The target was a ParE-like toxin domain-containing protein from the PVC group: MTSHALKSFWKCYDKLPAHIQKLADKNFALFKGNPWHPSLGFSKKGEIYTVEIGRSYRALARERNGHYYWFWIGTHEEYNKFQF

The starting binder was a nanobody: QVQLVESGGGSVQAGGSLRLSCAASGRTFFLEAMAWFRQAPGKERENVAVIRLDGGSTYYAESVKGRFTISRDNAKNTVYLQMNSLKPEDTAVYYCAALRSFVDDLTPAKNYDYWGQGTQVTVSS

Co-folded model of the target and the binder:
Amino acid sequence: MTSHALKSFWKCYDKLPAHIQKLADKNFALFKGNPWHPSLGFSKKGEIYTVEIGRSYRALARERNGHYYWFWIGTHEEYNKFQF
Amino acid sequence: QVQLVESGGGSVQAGGSLRLSCAASGRTFFLEAMAWFRQAPGKERENVAVIRLDGGSTYYAESVKGRFTISRDNAKNTVYLQMNSLKPEDTAVYYCAALRSFVDDLTPAKNYDYWGQGTQVTVSS
């Protein structure tokens, strides 16, 4: 599974608490190996794909030609406000 | 953190060859690309070559196409720059750089997240 991060993702990531950064790192390693790993909660909502980063965080991607481009990571509360 | 260590610089006569190496260590799993830049005295740092670490796509400055080759060894987290048919105009400090974000072309230095300390290449006529 081919996965990329955009500059916008890294801007969000750099503001996260260190322990959330580590959990995100672990989950993106899991995604590369098996996007259907149970802890990821990988799903599609509209044109946007989401994964879970623990209970309180989410990351968002768009897909193009079988490649996933992660553009955002943030709190579950911020995610709930996102327009899909 | 990512650390980049360059090696292989030196002096050579015009028409000669050199091979630069850049070893990456630390949190390298998330790197999307590595690149070589160069800076001659009095000039701005220029992107010479980029290699994507996913799939191995490569991009080159026009001034080096056909003469320089960027390549990688994933087992060692190492990127190389093979420089053939060297000209005095290639004299510069060469820098390895690494990037966490997707690229599909040469990009400005400001976009790169990590840098080596540079290695001098001197081509004498």

The site comprised the target's strand from Thr2 to Ala5, the adjoining Leu6, helical residues including Lys7, Trp10, Asp14, Asp25 and Phe28, and strand residues around Tyr69. The binder approached it with CDR1 (Arg27, Phe29, Phe30, Glu32) and CDR3 (Arg100, Ser101, Phe102), numbered sequentially along the chain. Every structure and binding outcome here was computed, not measured.

The first variant swapped arginine 100 to glycine, and the binder was predicted to bind far more loosely. Arg100 had formed a salt bridge with the target's Asp14, packed against its Trp10 and made a backbone hydrogen bond to that tryptophan. Glycine could supply neither charge nor packing, and no reliable pose emerged.

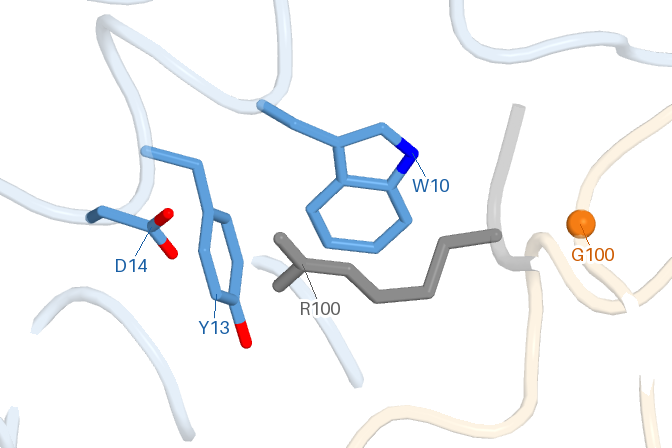
Arginine 100 to glycine near the target's Trp10 and Asp14, with the old side chain gray, the new one orange and target residues blue. In every panel, a dashed line is a polar contact in that particular model; a bond that most other predictions lack is treated as absent in the text.

With arginine 27 to tryptophan included, the binder was expected to underperform the starting design. Arg27 had hydrogen-bonded to the target's Tyr13 and paired with its Asp25. Tryptophan could not form that ion pair, though with the pose uncertain, its bulk could equally have been responsible.

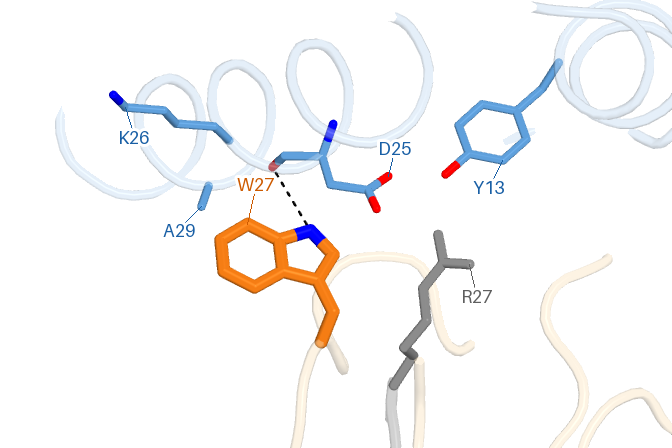
Arginine 27 to tryptophan near the target's Tyr13 and Asp25.

Glutamate 32 to leucine shifted predicted binding sharply for the worse. Glu32 had rested against the target's His4 and hydrogen-bonded to both that residue and the backbone of Ala5. Leucine is similar in size but cannot accept such bonds, which probably explained the failure to settle into a pose.

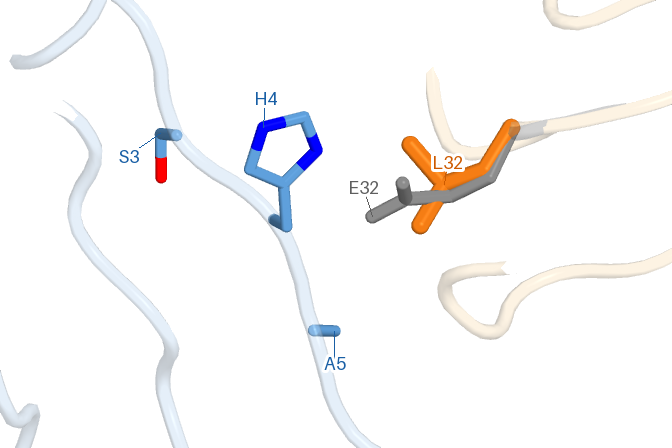
Glutamate 32 to leucine, overlaid on the earlier pose by the target's His4 and Ala5.

Serine 101 to glutamate appeared unfavorable to modelled binding. Ser101 had lain against the target's Leu6 and Lys7. An acid beside a lysine might have seemed promising, but no dependable pose resulted, perhaps because a charged group was costly to tuck in there.

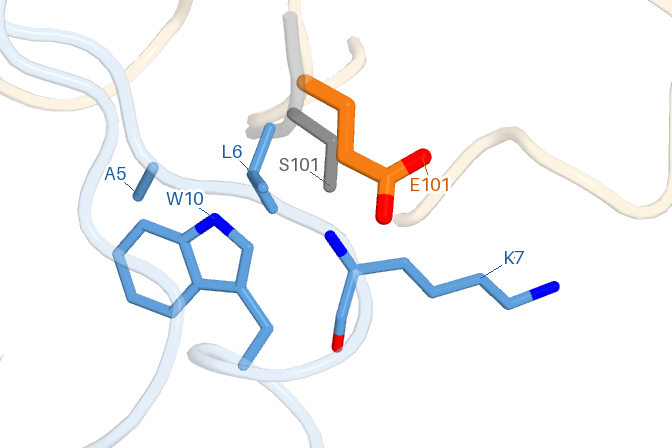
Serine 101 to glutamate near the target's Leu6 and Lys7.

Once serine 101 to isoleucine was adopted, the binder was predicted to bind more tightly, and this became the best design so far. Ile101 packed against the target's Lys7 and Trp10, plausibly suiting the lysine's hydrocarbon stem and the indole ring. CDR1 adjusted too: Phe30 left the target's Asp25 for Ser3 and Ala5, while Glu32 lost its bond to the target's Ala5.

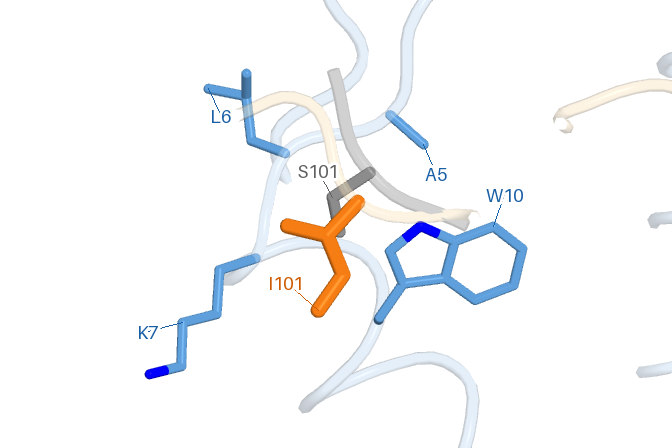
Serine 101 to isoleucine near the target's Lys7 and Trp10.

The next variant combined arginine 27 to phenylalanine, leucine 53 to tryptophan, isoleucine 101 back to serine and phenylalanine 102 to tyrosine. It was expected to outbind the best design so far, and all four swaps were carried forward.

Tyr102 kept phenylalanine's packing against the target's His4, Leu6 and Tyr69, and its backbone bond to Ala5. Phe27 gave up the salt bridge to the target's Asp25, Ser101 touched only its Lys7, and position 53 in CDR2 made no lasting contact before or after. The contacts did not explain the gain, and no single swap could be credited.

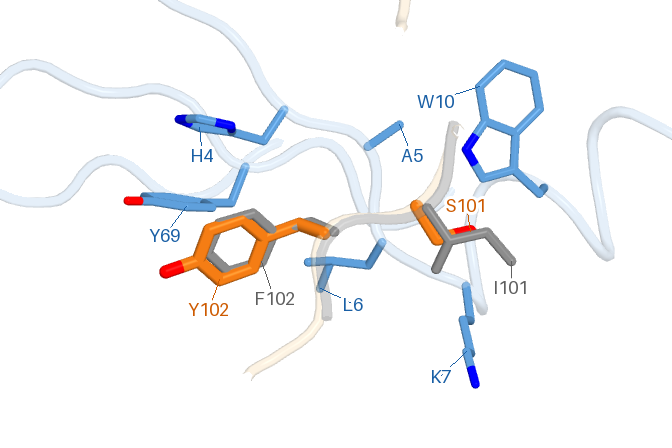
Phenylalanine 102 to tyrosine and isoleucine 101 to serine near the target's His4, Lys7 and Tyr69.

Glutamate 32 to leucine, placed in this new background, pushed predicted binding steeply down. Glu32 had still been hydrogen-bonded to the target's His4, and leucine again left the pose unresolved, suggesting that this bond mattered even without the one to Ala5.

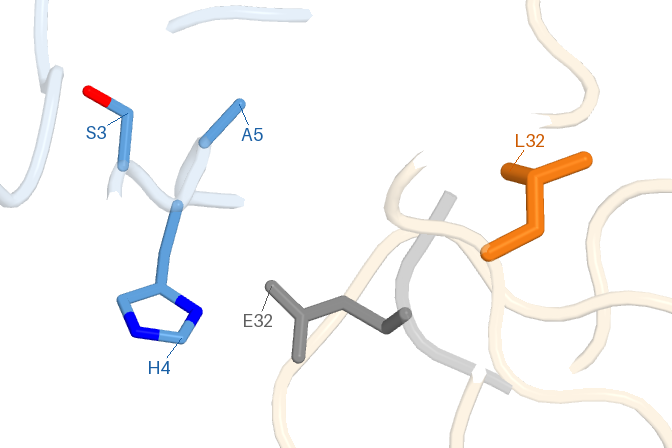
Glutamate 32 to leucine, superimposed on the earlier pose near the target's His4.

Arginine 100 to tyrosine seemed strongly unfavorable in the prediction. The backbone hydrogen bond to the target's Trp10 survived, but the packing on that ring and the salt bridge to its Asp14 disappeared. The value of this position evidently lay largely in the side chain.

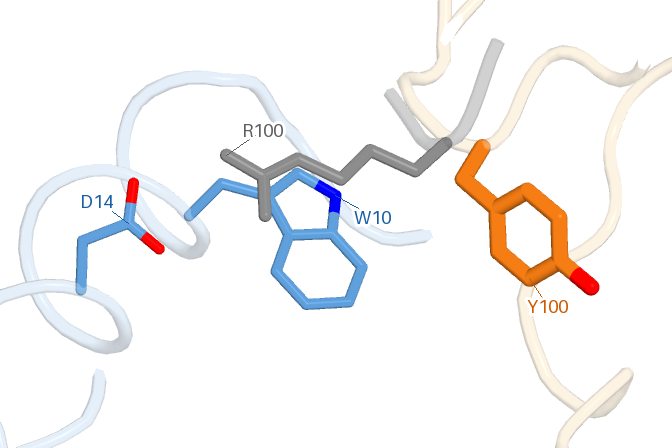
Arginine 100 to tyrosine beside the target's Trp10 and Asp14.

With phenylalanine 30 to alanine, glutamate 32 to threonine, aspartate 54 to glutamine and arginine 100 to glutamine together, the binder was predicted to bind much more loosely. Phe30 had nestled among the target's Ser3, His4, Ala5, Phe9, Trp10, Phe28 and Trp70, a largely aromatic pocket that alanine could hardly fill. The polar contacts of Glu32 and Arg100 were also at stake, whereas Asp54 had only grazed the target's Thr2. No convincing pose formed, and the blame could not be apportioned.

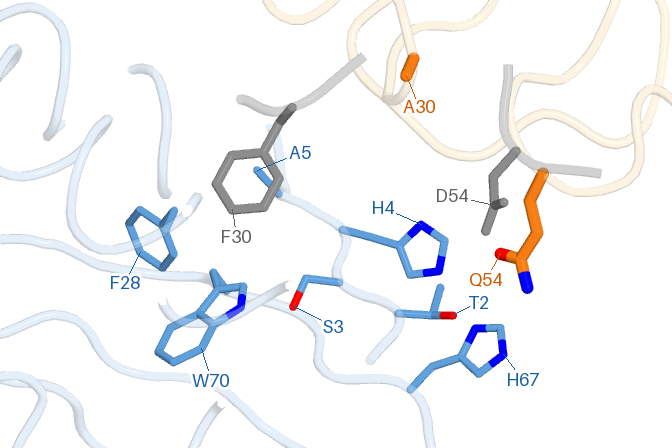
Phenylalanine 30 to alanine and aspartate 54 to glutamine, overlaid on the earlier pose near the target's Thr2, Phe28 and Trp70.

Carrying arginine 100 to tryptophan, the binder was expected to fall far short of the best design so far. An indole might in principle have stacked on the target's Trp10, but it offered no charge for the target's Asp14, and the model found no trustworthy pose.

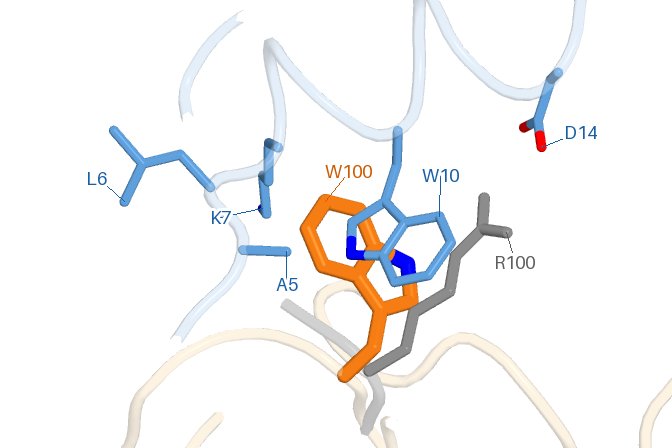
Arginine 100 to tryptophan, laid onto the earlier pose by the target's Trp10 and Asp14.

Arginine 100 to lysine shifted predicted binding unfavorably, though less than the preceding swaps there. Lys100 retained the packing and backbone bond to the target's Trp10 but missed the salt bridge to its Asp14. Positive charge alone was apparently insufficient without arginine's longer reach and broad guanidinium group.

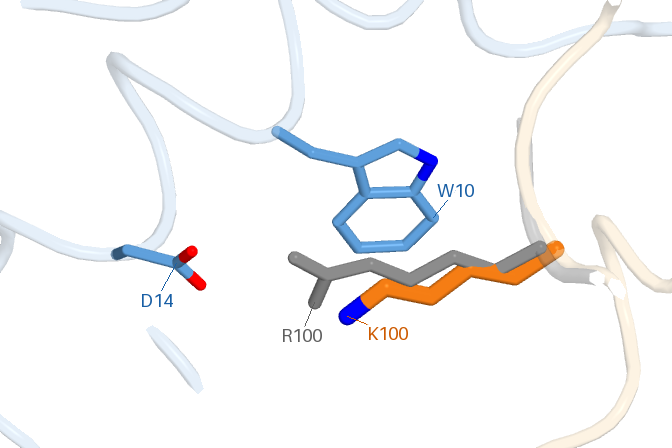
Arginine 100 to lysine beside the target's Trp10 and Asp14.

Serine 101 to arginine appeared detrimental to computed binding. Arg101 still packed against the target's Lys7, as serine had, but brought a like charge close to it. Repulsion was a likely cause, although the earlier glutamate result suggested that neither charge suited this spot.

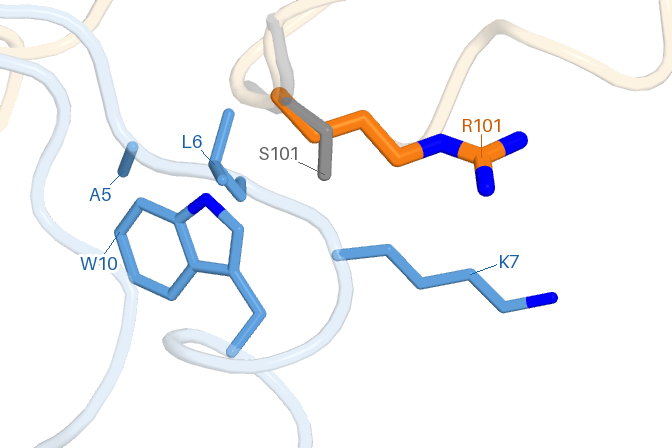
Serine 101 to arginine near the target's Lys7 and Trp10.

When phenylalanine 29 to glycine, arginine 100 to glutamine, tyrosine 102 to phenylalanine and asparagine 111 to leucine were combined, the binder was predicted to bind far more weakly. Phe29 had leaned on the target's Phe28, and Asn111 in CDR3 had hydrogen-bonded to its Lys7. The pose became uncertain. Losing Arg100 might have sufficed, so little could be inferred about the other swaps.

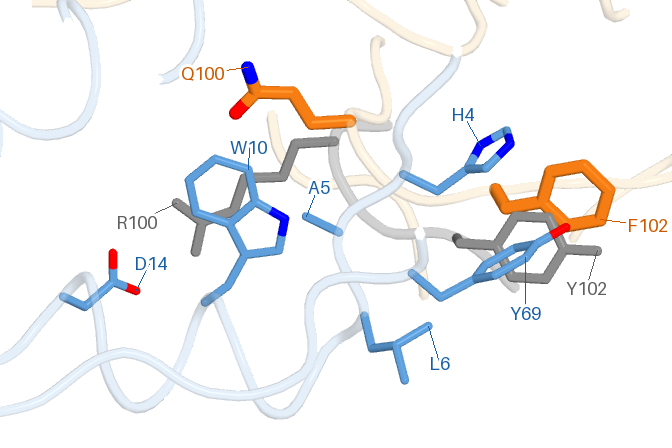
Tyrosine 102 to phenylalanine and arginine 100 to glutamine, overlaid on the earlier pose near the target's Trp10, Asp14 and Tyr69.

With aspartate 54 to glutamate, the binder was expected to track the best design so far closely, and the swap was not kept. Where Asp54 in CDR2 had brushed the target's Thr2, the longer Glu54 formed a salt bridge with its Lys32. Ion pairs at an interface's edge often earn little, since water already satisfies both partners.

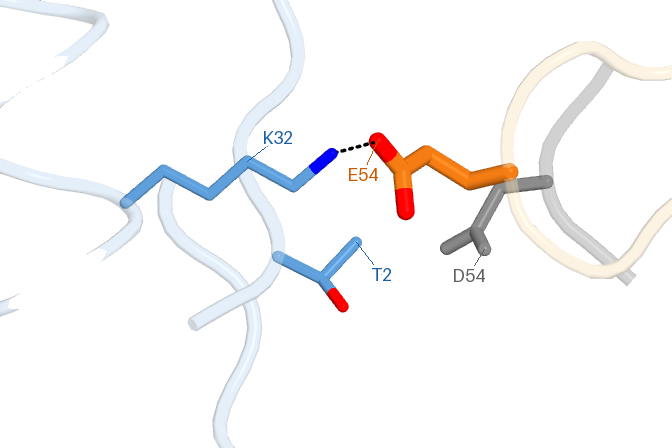
Aspartate 54 to glutamate near the target's Thr2 and Lys32.

Threonine 28 to isoleucine, serine 57 to glutamine, arginine 100 to isoleucine and tyrosine 102 to glycine together lowered predicted binding greatly. Thr28 had touched the target's Asp25, while Ser57 had no persistent contact. No clear pose remained, most plausibly because CDR3 lost both its arginine and the ring that had rested on the target's His4, Leu6 and Tyr69.

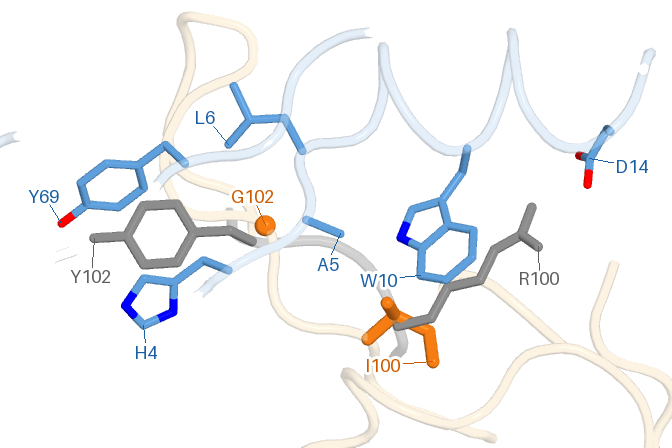
Tyrosine 102 to glycine and arginine 100 to isoleucine near the target's His4, Trp10, Asp14 and Tyr69.

Glutamate 32 to threonine, on its own, seemed highly unfavorable to modelled binding. Threonine can hydrogen-bond, but it is short and neutral, and the pose could not be fixed. Taken with leucine, this suggested that the target's His4 needed an acceptor with glutamate's reach, and perhaps its charge.

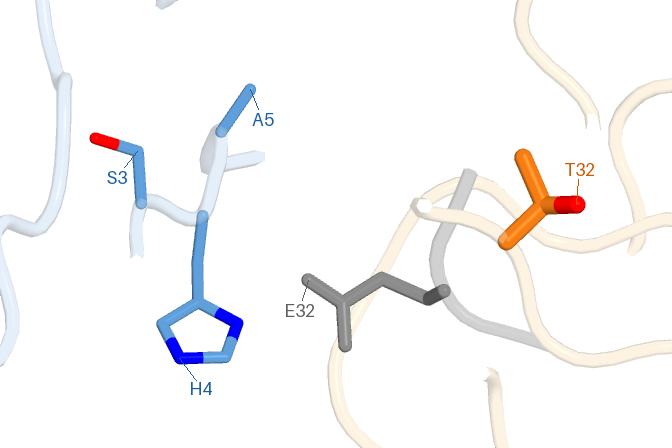
Glutamate 32 to threonine, superimposed on the earlier pose near the target's His4.

Once phenylalanine 30 to histidine was introduced, the binder was predicted to bind far more loosely. His30 kept contact with the target's Trp10 and hydrogen-bonded to its Asp25, but abandoned the rest of the pocket, including Phe9, Phe28 and Trp70. The new bond was presumably poor payment for so much hydrophobic burial.

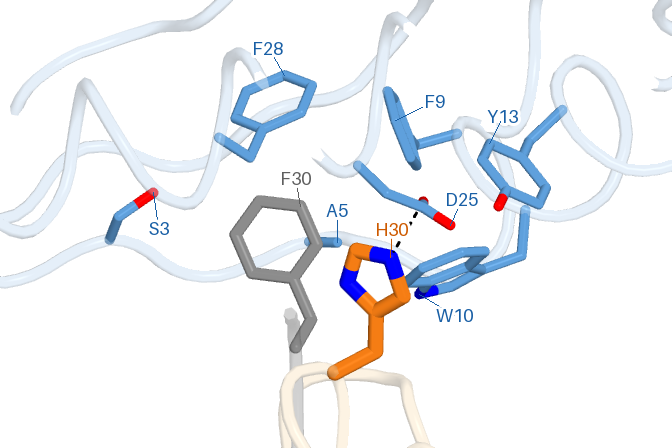
Phenylalanine 30 to histidine among the target's Phe9, Trp10, Asp25 and Phe28.

With threonine 28 to leucine included, the binder was expected to outbind the best design so far, and the swap was carried forward. Thr28 had packed against the target's Asp25, whereas Leu28 made no consistent contact. Phe27 now met the target's Asp25 and Phe29 its Ser3, so CDR1 may have seated better. Those same contacts had appeared in weaker variants, however, leaving the gain unexplained.

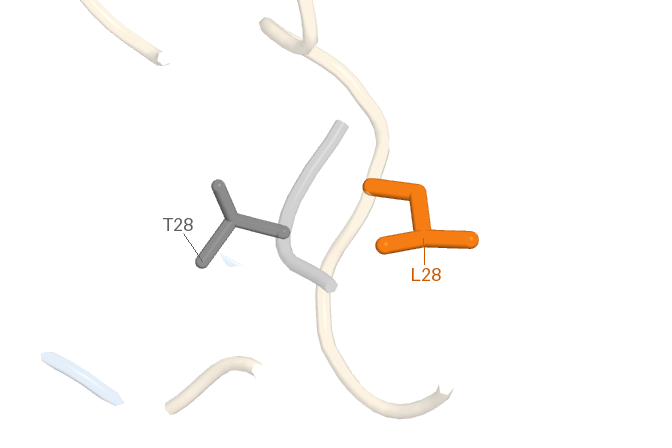
Threonine 28 to leucine, with the old binder laid onto the new pose and no target residue close enough to draw.

Phenylalanine 27 back to arginine shifted predicted binding strongly for the worse. Arg27 regained its hydrogen bond to the target's Tyr13 and salt bridge to Asp25. Meanwhile Phe29 left the target's Ser3, Phe30 left its His4, and Asn111 lost the bond to its Lys7. In this background, arginine may have won its own contacts by pulling the binder away from others.

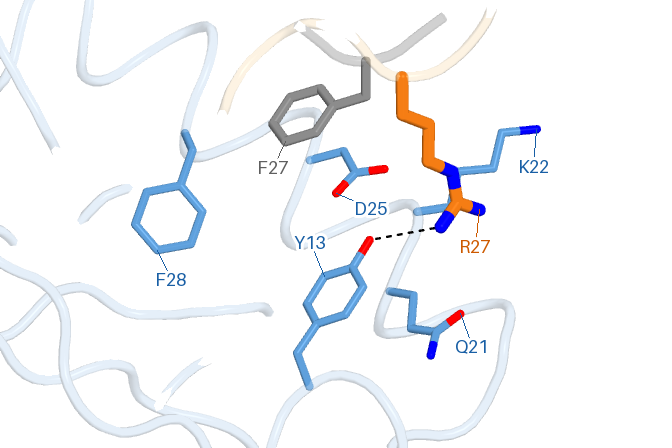
Phenylalanine 27 to arginine near the target's Tyr13 and Asp25.

The best design overall, with a confidently modelled interface and far better predicted binding than the start, carried Phe27, Leu28, Trp53 and Tyr102: QVQLVESGGGSVQAGGSLRLSCAASGFLFFLEAMAWFRQAPGKERENVAVIRWDGGSTYYAESVKGRFTISRDNAKNTVYLQMNSLKPEDTAVYYCAALRSYVDDLTPAKNYDYWGQGTQVTVSS

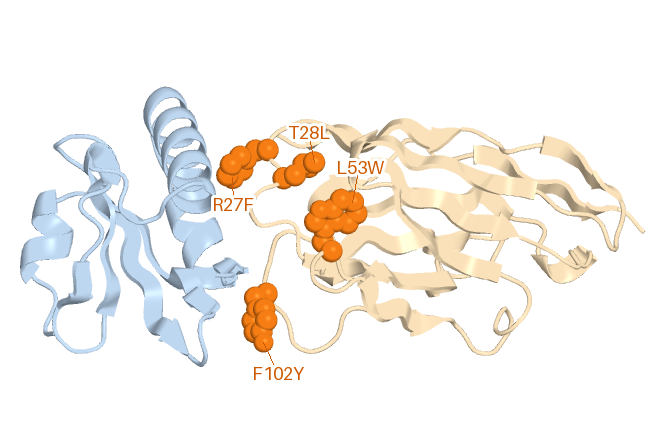
The final complex, with the target pale blue, the binder pale orange and side chains differing from the start as orange spheres.

The predictions favored a binder resting on Phe30, Glu32 and Arg100. Position 30 wanted a nonpolar ring for the target's pocket of Phe9, Trp10, Phe28 and Trp70. Position 32 wanted a long acidic side chain for the target's His4, and position 100 wanted arginine itself, lying along the target's Trp10 and reaching Asp14. The binder's Phe29, its Asn111 and an aromatic residue at 102 completed the interface, though none was tested alone.

Around that core, the models preferred phenylalanine to arginine at 27 in the final background, leucine at 28, and an uncharged residue at 101. They argued against charge at 101, against replacing the core residues even with close relatives, and against giving up packing for an extra hydrogen bond or salt bridge.